Designing an antibody Fv against a MIP18 family-like domain-containing protein

The target, a MIP18 family-like domain-containing protein: MAKVTKEQVYDAIRTVIDPEVGFNLVDLGLIYDVDIDEENNVHVKMTLSTRGCPLHQMMQQWVKEAVEKIPGVKDVTVEIVWDPPWNISMASDVVKKALGAQ

The starting Fv: VH: QVQLQQSGAELAKPGASVNLSCKASGYTYTEYKDHWVKQRPGQGLEWIGYILPYRDYASYNQQFKDKATLTADKSSSTAYMQLSRLTYEDSSVYYCARSPVLFLTSSGYEVVWGTGTTVTVSS VL: DVLMTQIPLSLPVSLGDQASISCRSSQNLLNLYGINFLEWYLQKPGQSPKLLIYKGSNRASGVPDRFSGSGSGTDFTLKISRVEAEDLGVYYCFQTLHYPYTFGSGTKLEIK

The predicted pose of the binder on its target:
């Protein structure tokens, strides 16, 4: 079984778009960590911009599904974390410029 | 230009169900929301919910979750709403509206509305 | 649910007047990304609504520059610098940050 890389996981998550703002979750800075064990089990830590919003919770599921499509991936766990609190400096330069936060 | 064509007027009895459709013509975006909105005669607008056809996801106003069922057919660019267990309070005009994801369109942000479908519930 | 309060509910004008419509939200509509999730719509008699303003202040394509939106957070204003006959109808504000999405009660712009 080919080793799954962090780059493959981030690329899969880039296909997940926040439909409220139209940027992918990696560019928004919502993905805090990706860990891949020796058996290709993937653990993603991500945050949400708003607690309890059903759409944002569904994005957690969309991340799980996107990563599960990578050939060789076994189990996928997506954990929601709130620390550190998200801020605009975590977003990519493209997102910061588009949102006028420069 | 995107246009939304809604199905024709419905006359139904209390307790029945109706199926409304909303067909888009023109450009098709990869990510968009298809909203449904209720307007009683002479009244304001009420948001029912939306569907994200490319994500198989619908969000409902809680007031309508046991009334409305939203579906979509991506291949025909058509959104559907079923209204069930009709009462006289369901007599209204129902609009569909399509909004693109805010930053994915090169033509700016536009929301296109259908012309509305009148549902009349009468014994 | 987020309550959207519009003032006034009825706004009689003469053609050529300046008009101003207020929309107040019971919750903050500015998200963490700095976007105001507030839209303005006009519904002319017998027609479906049409988008005028998005993100609180951006004019939609094809909307004349006599329409302007301002405000942020909880207080928003739509202004019409010179009312024309085609501007008559009911104006709604609409928030899309908090679920469920909610419309204001409407402001009817009509001839004196």
């Amino acid at each position: 079984m080919a080793k799954v890389t962090k780059e493959q996981v981030y690329d899969a998550i880039r296909t997940v778009i926040d439909p409220e703002v139209g940027f992918n979750l990696v560019d928004l800075g919502l993905i805090y960590d990706v860990d891949i064990d020796e058996e290709n089990n993937v653990h993603v830590k991500m945050t949400l911009s708003t607690r309890g919003c059903p759409l944002h919770q569904m994005m957690q599921q969309w991340v799980k599904e996107a990563v599960e499509k990578i050939p060789g991936v076994k189990d996928v766990t997506v954990e929601i974390v709130w620390d550190p609190p998200w801020n605009i400096s975590m977003a990519s330069d493209v997102v910061k410029k588009a949102l006028g936060a420069q | 230009q995107v246009q939304l064509q809604q199905s024709g007027a419905e006359l139904a009895k209390p307790g029945a169900s109706v199926n409304l459709s909303c067909k888009a013509s023109g450009y098709t975006y990869t990510e968009y929301k298809d909203h449904w909105v209720k307007q009683r005669p002479g009244q304001g607008l009420e948001w029912i919910g939306y569907i994200l056809p490319y994500r198989d996801y619908a969000s409902y106003n809680q007031q309508f979750k046991d009334k409305a069922t939203l579906t979509a057919d991506k291949s025909s660019s058509t959104a559907y709403m079923q209204l069930s267990r009709l009462t006289y309070e369901d007599s209204s005009v129902y609009y569909c509206a399509r909004s693109p994801v805010l930053f994915l369109t090169s033509s700016g942000y536009e929301v296109v509305w259908g012309t509305g479908t009148t549902v009349t519930v009468s014994s | 649910d987020v309550l959207m309060t519009q003032i006034p509910l009825s706004l009689p004008v003469s053609l050529g007047d300046q008009a101003s419509i207020s929309c107040r939200s019971s919750q903050n509509l500015l998200n963490l990304y700095g976007i105001n999730f507030l839209e303005w719509y006009l519904q002319k008699p017998g027609q479906s609504p049409k988008l005028l303003i998005y993100k609180g202040s951006n004019r939609a394509s094809g909307v004349p520059d006599r329409f302007s939106g301002s405000g942020s957070g909880t207080d928003f204003t739509l202004k019409i610098s010179r009312v024309e006959a085609e501007d008559l109808g009911v104006y709604y504000c609409f928030q899309t940050l908090h679920y469920p999405y909610t419309f204001g009660s409407g402001t009817k712009l009509e001839i004196k």

The site centres on a target loop running from Val16 to Phe23, where acidic Glu20 sits among largely nonpolar neighbours. The antibody's heavy chain covers this loop and reaches target Leu55, Met58 and Trp62, while its light chain meets Glu20 and a patch around Leu28, Ser49, Trp86 and Leu99.

Binder residues are marked heavy-chain or light-chain and numbered sequentially along each chain. Every structure and outcome here is computed, and none is measured in an assay. Each candidate is made from, and compared with, the working design, the best so far.

1. Would changing heavy-chain Leu52 to Trp and Tyr57 to Arg make binding weaker or stronger? Weaker, the prediction says. In CDR-H2, the tryptophan keeps target Pro19 and adds Ile17. The arginine forms a salt bridge with target Glu65 but gives up the tyrosine's contacts with Leu55 and Met58. That lost nonpolar packing may outweigh the gains, though either substitution could be responsible.

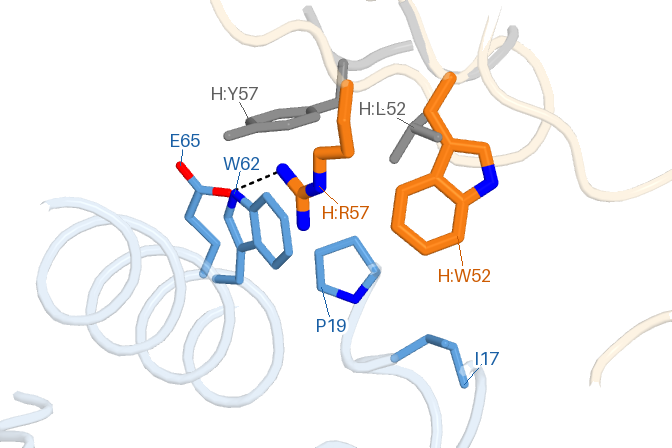
Heavy-chain Leu52 to Trp and Tyr57 to Arg, old side chains (gray) overlaid on the new (orange), with target Ile17, Pro19, Trp62 and Glu65 (blue). Only one of the repeated predictions is pictured each time, with dashes for its possible hydrogen bonds; the discussion ignores those that don't recur across predictions.

2. What is the predicted effect of heavy-chain Leu52 to Met alone? Negative. Methionine still rests on target Pro19 and also reaches Trp62, so the contacts do not explain the decline. Perhaps the more compact, less flexible leucine fits this spot better.

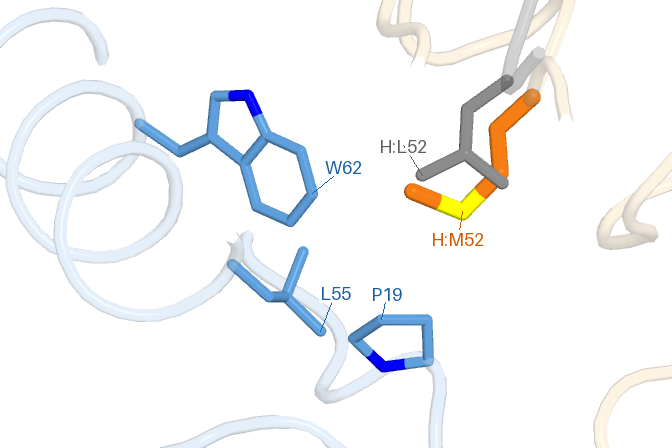
Heavy-chain Leu52 to Met, with target Pro19, Leu55 and Trp62.

3. Is a candidate with heavy-chain Lys33 to Glu and light-chain Tyr33 to Ile a poorer binder? Yes, far poorer by prediction. It cannot be placed reliably on the target, so we can reason only from the old contacts. The lysine pairs with target Glu20, which a glutamate would probably repel. The tyrosine lies against target Val21, Leu28, Trp86 and Leu99, a patch isoleucine may be too short to cover.

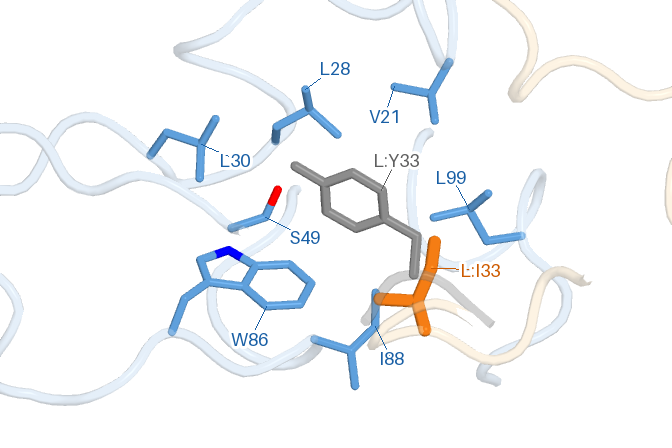
Light-chain Tyr33 to Ile, laid onto the earlier pose, with target Val21, Leu28, Trp86 and Leu99.

4. Would heavy-chain Phe103 to Ile with light-chain Tyr33 to Met weaken binding or strengthen it? Probably neither; the predictions are roughly equal. In CDR-H3, isoleucine keeps target Val21 but loses Phe23 and Leu99. In CDR-L1, methionine retains the tyrosine's partners and adds target Leu30 and Ser49. A loss and a gain may be cancelling, and the working design stays unchanged.

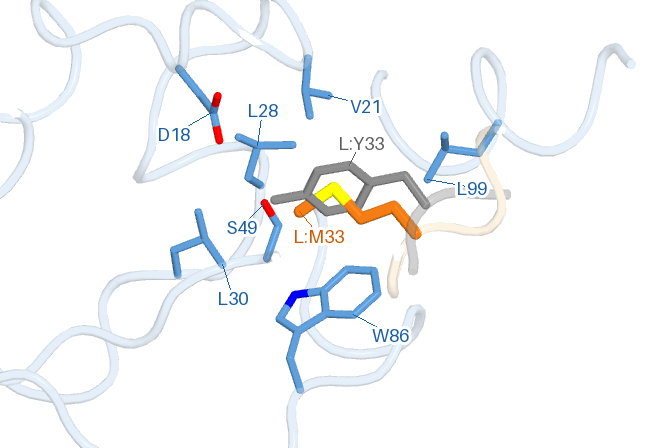
Light-chain Tyr33 to Met, with target Leu28, Leu30, Ser49 and Trp86.

5. What is the effect of heavy-chain Arg55 to Tyr and Tyr57 to Phe, plus light-chain Leu32 to Gln? Negative, as computed. No dependable arrangement of the complex emerges. The arginine's hydrogen bond to the backbone of target Thr15 is at stake, as is the leucine's packing against Ser49 and Trp86, but we cannot single out a cause.

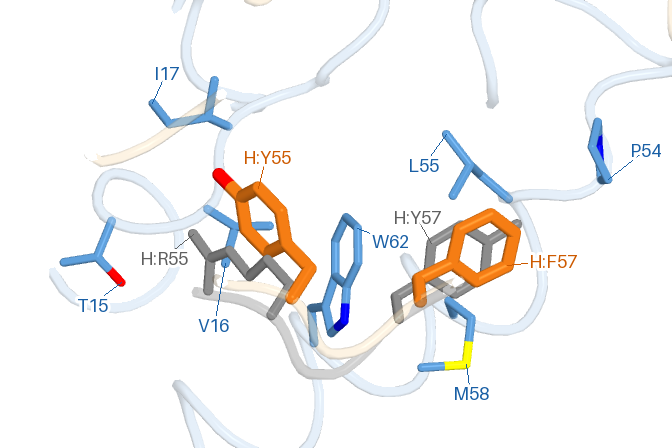
Heavy-chain Arg55 to Tyr and Tyr57 to Phe, with target Thr15, Leu55, Met58 and Trp62.

6. Does heavy-chain Glu31 to Ile make a poorer binder? No, it is predicted to be a far better one. This CDR-H1 glutamate has no lasting contact with the target, whereas isoleucine settles against Ile17. Heavy-chain Tyr54 now also leans on target Ile17 and hydrogen-bonds to its backbone, although heavy-chain Tyr57 leaves Trp62. Replacing an unpaired charge with a nonpolar group plausibly helps the antibody close around Ile17. This candidate becomes the working design.

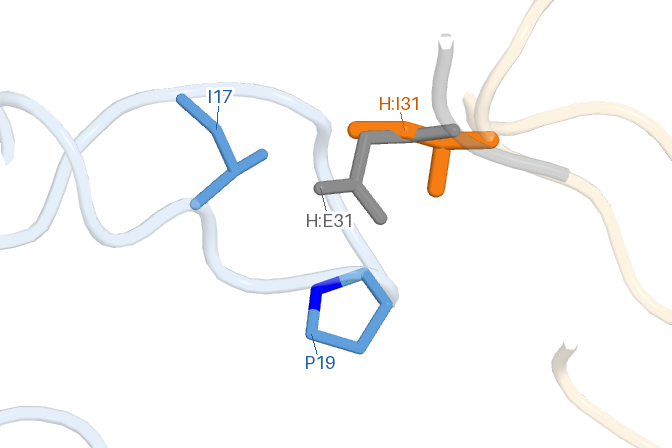
Heavy-chain Glu31 to Ile, with target Ile17 and Pro19.

7. Would binding be weaker or stronger with heavy-chain Leu102 to Val, plus light-chain Leu32 to Asn and Tyr33 to Arg? Much weaker, in the prediction. There is no trustworthy placement to inspect. The original heavy-chain leucine only grazes the target, but both original light-chain residues lie against Ser49 and Trp86. Bringing polarity and charge into that mostly nonpolar patch is a plausible cost.

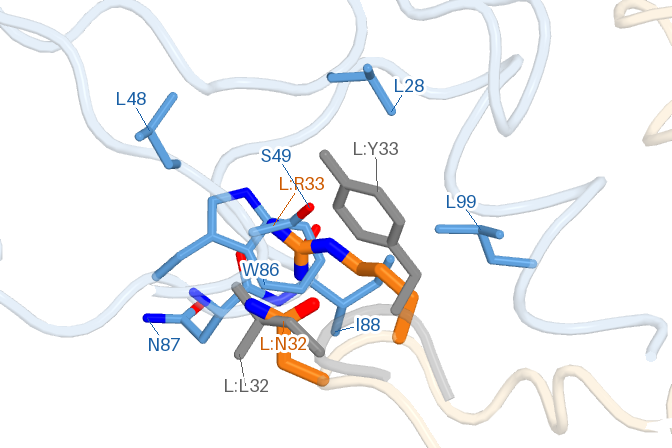
Light-chain Leu32 to Asn and Tyr33 to Arg, laid onto the earlier pose, with target Leu28, Ser49 and Trp86.

8. What is the effect of heavy-chain Ile31 to Phe and Tyr50 to Arg, with light-chain Thr96 to Asp? Strongly negative, as modelled. The arginine gains a salt bridge with target Glu20, but the aspartate puts a like charge beside that same residue. Phenylalanine still touches target Ile17, yet heavy-chain Tyr54 loses its hold there. Repulsion and disturbed packing could both contribute.

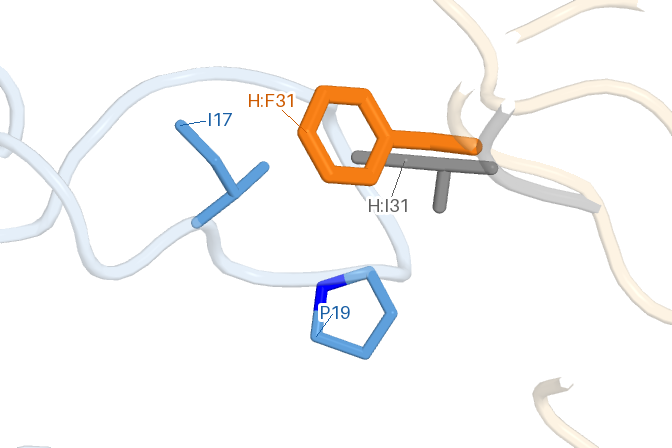
Heavy-chain Ile31 to Phe, with target Ile17 and Pro19.

9. Is the candidate with heavy-chain Arg55 to Gln a poorer binder? Yes, it is predicted to be poorer. Glutamine lies against target Trp62 as arginine does, and heavy-chain Tyr57 regains that tryptophan. However, heavy-chain Tyr54 loses its hydrogen bond to the backbone of target Ile17, suggesting that the arginine helps position its neighbour.

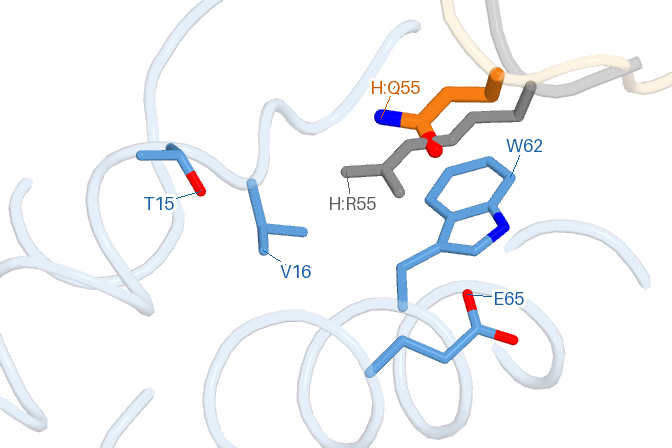
Heavy-chain Arg55 to Gln, with target Thr15, Trp62 and Glu65.

10. Would light-chain Ile35 to Pro and Tyr101 to Ser leave binding weaker or stronger? Far weaker, by computation. Proline keeps target Leu99, serine loses the tyrosine's faint contact with Glu20, and light-chain Tyr99 leaves target Cys53. With new polar contacts appearing elsewhere, these changes hardly explain so large a fall. Proline's rigidity or the missing aromatic ring may unsettle the binding loops.

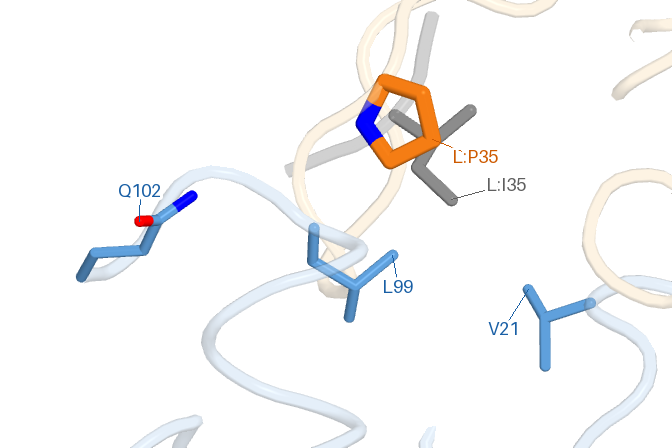
Light-chain Ile35 to Pro, with target Val21, Leu99 and Gln102.

11. What is the predicted effect of heavy-chain Leu102 to Val and Leu104 to Arg, with light-chain Leu32 to Arg? Negative. Valine remains marginal at the interface. The heavy-chain arginine trades packing against target Gly22 for a bond to its backbone and reaches Phe23. The light-chain arginine keeps target Ser49 and Trp86 and bonds to the Leu48 backbone. These gains leave the outcome unexplained, though partly burying charges may cost more than the hydrogen bonds return.

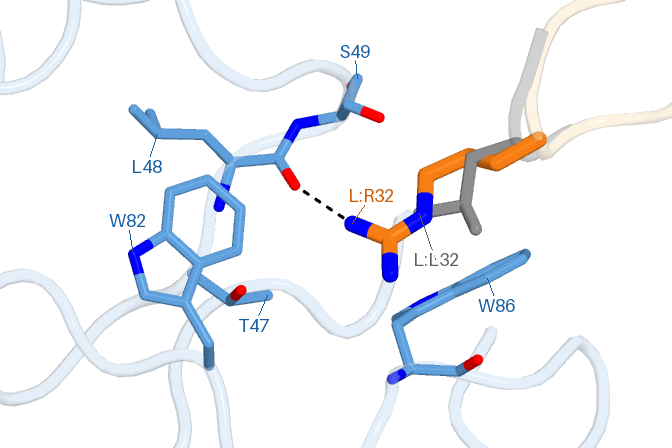
Light-chain Leu32 to Arg, with target Leu48, Ser49 and Trp86.

12. Do heavy-chain Leu102 to Ile, Thr105 to Pro and Ser106 to Gly give a poorer binder? No, a better one, as modelled. Where leucine only skims the target loop, isoleucine rests on Val21 and makes a backbone-to-backbone hydrogen bond with Glu20. Heavy-chain Ile31 gains target Pro19 and heavy-chain Val101 gains Glu20, while heavy-chain Leu104 releases Gly22. The proline and glycine make no sustained contact but may reshape CDR-H3. All three substitutions carry forward.

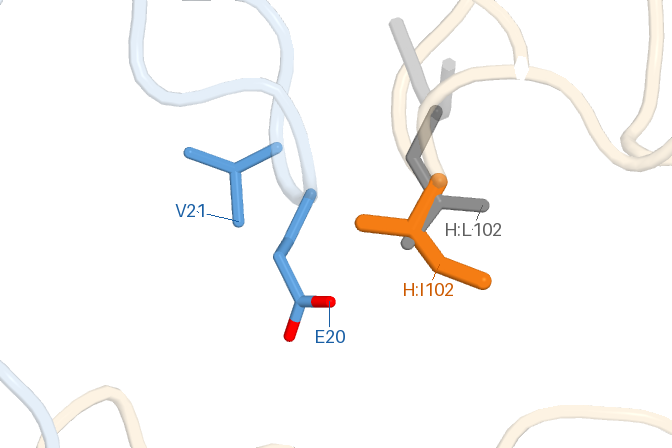
Heavy-chain Leu102 to Ile, with target Glu20 and Val21.

13. Would light-chain Tyr33 to Phe make binding weaker or stronger? Probably neither; it is computed to be about equal. The ring keeps its partners and adds target Leu30, while light-chain Leu32 slips off Trp86. The hydroxyl therefore seems dispensable in this patch. The working design keeps its tyrosine.

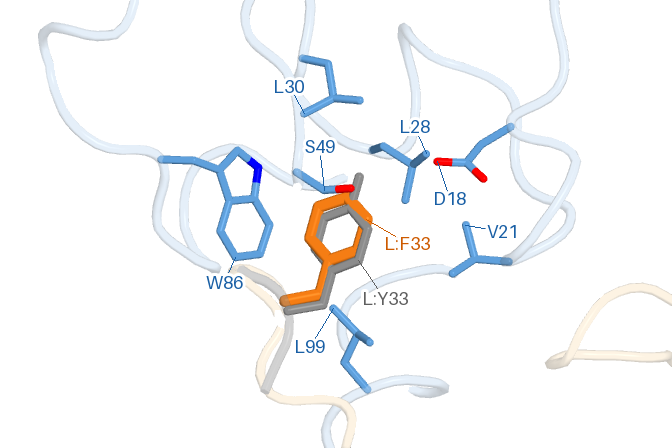
Light-chain Tyr33 to Phe, with target Val21, Leu28, Leu30 and Trp86.

14. What is the effect of heavy-chain Lys33 to Met and Phe103 to Trp, with light-chain Leu32 to Lys? Sharply negative, by prediction. Methionine touches target Pro19 but cannot keep the Glu20 salt bridge. Tryptophan merely brushes the loop, where phenylalanine nestles among target Val21, Phe23, Ala98, Leu99 and Gln102. The new lysine holds target Ser49 but not Trp86, and heavy-chain Ile31 loses Ile17 and Pro19. Any of these losses could matter.

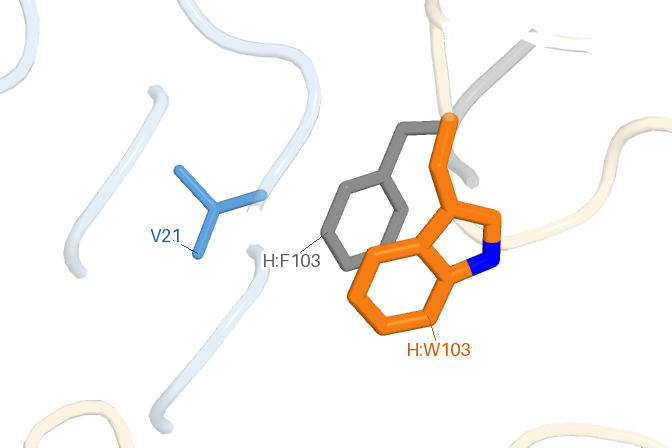
Heavy-chain Phe103 to Trp, the old binder laid onto the new pose, with target Val21.

15. Is a candidate with light-chain Tyr33 to Met and Lys55 to Thr a poorer binder? No, it is predicted to be better. Methionine gives up target Val21 and Leu99, keeps Leu28, Ser49 and Trp86, and reaches Leu30. Threonine, like the lysine, scarcely meets target Gln102. Elsewhere, heavy-chain Phe103 gains a backbone hydrogen bond with target Val21, light-chain Phe37 meets Glu20, and light-chain Leu32 shifts from Trp86 to Trp82. A flexible nonpolar side chain may let the interface settle, but the credit belongs to the pair, and both join the working design.

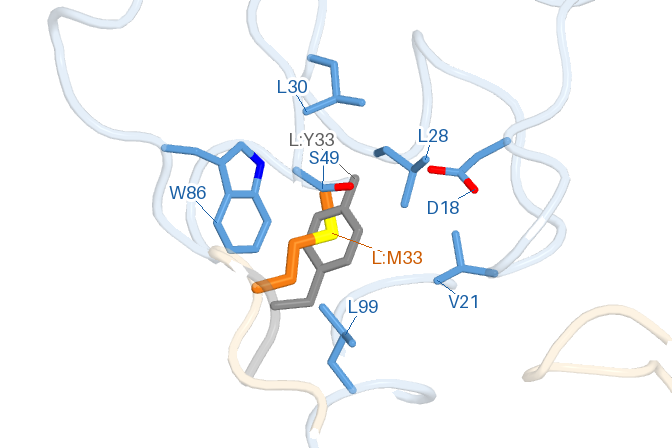
Light-chain Tyr33 to Met, with target Val21, Leu28, Leu30 and Trp86.

16. Would heavy-chain Tyr50 to Leu with light-chain Tyr99 to Phe weaken binding or strengthen it? Weaken it, the prediction says. Leucine loses the tyrosine's slight touch on target Leu55, while in CDR-L3 phenylalanine keeps Pro54 and trades Cys53 for Leu55. Despite gains elsewhere, including a salt bridge to target Glu65, heavy-chain Phe103 loses its backbone bond with Val21, which may be the greater cost.

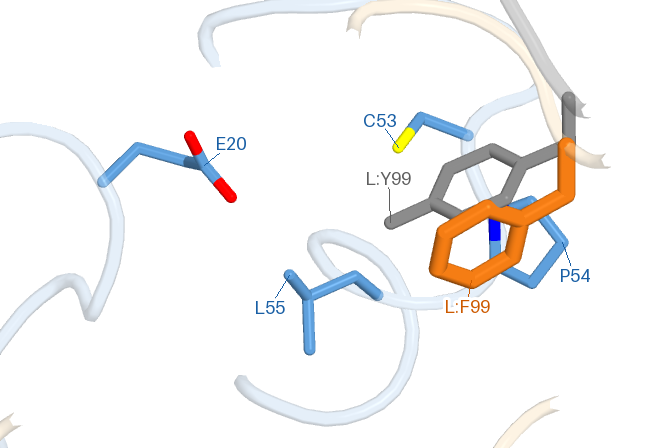
Light-chain Tyr99 to Phe, with target Cys53, Pro54 and Leu55.

17. What is the computed effect of heavy-chain Lys33 to Tyr with light-chain Phe37 to Tyr? Negative. The heavy-chain tyrosine bonds to the backbone of target Pro19 and touches Leu55, but the Glu20 salt bridge is gone. The light-chain tyrosine meets target Glu20 more faintly than phenylalanine does, and heavy-chain Phe103 again loses its bond with Val21. The new contacts apparently cannot offset a looser hold on this loop.

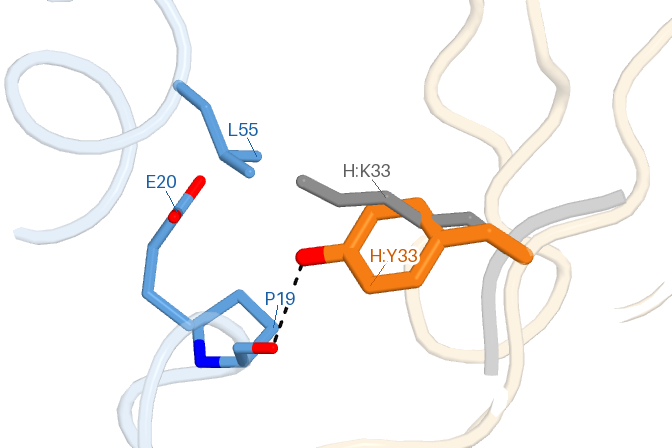
Heavy-chain Lys33 to Tyr, with target Pro19, Glu20 and Leu55.

The best design overall is candidate 15, predicted to bind far better than the start, with a confidently modelled interface. It carries heavy-chain Glu31 to Ile, Leu102 to Ile, Thr105 to Pro and Ser106 to Gly, plus light-chain Tyr33 to Met and Lys55 to Thr.

Its sequence: VH: QVQLQQSGAELAKPGASVNLSCKASGYTYTIYKDHWVKQRPGQGLEWIGYILPYRDYASYNQQFKDKATLTADKSSSTAYMQLSRLTYEDSSVYYCARSPVIFLPGSGYEVVWGTGTTVTVSS VL: DVLMTQIPLSLPVSLGDQASISCRSSQNLLNLMGINFLEWYLQKPGQSPKLLIYTGSNRASGVPDRFSGSGSGTDFTLKISRVEAEDLGVYYCFQTLHYPYTFGSGTKLEIK

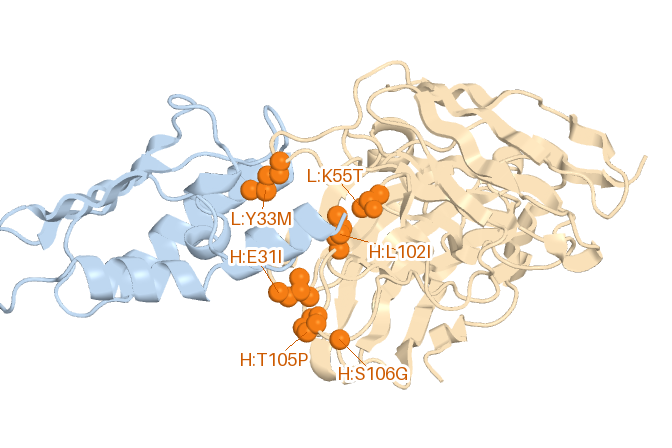
The final complex, target pale blue and binder pale orange, with side chains that differ from the start as orange spheres.

So what does this target want from a binder? The predictions favor a close, mostly nonpolar fit around its Ile17 to Phe23 stretch. The clearest evidence supports isoleucine at heavy-chain 31, which joins heavy-chain Tyr54 against target Ile17. Single substitutions also favor heavy-chain Leu52 over methionine and heavy-chain Arg55 over glutamine.

Combined substitutions suggest keeping heavy-chain Lys33 as the charged partner of target Glu20, and a CDR-H3 whose Ile102 and Phe103 bond to the target loop's backbone. At the target's Leu28 and Trp86 patch, they favor leucine at light-chain 32 and a sizeable uncharged residue at light-chain 33, where tyrosine and phenylalanine fare alike and the best design has methionine.

The predictions discourage acidic residues near target Glu20, new charges near Trp86, and larger rings at heavy-chain 31, 52 or 103, though each was tried only alongside other substitutions. They also warn against trusting added contacts alone, since several candidates gain hydrogen bonds or salt bridges and are still predicted to bind more weakly.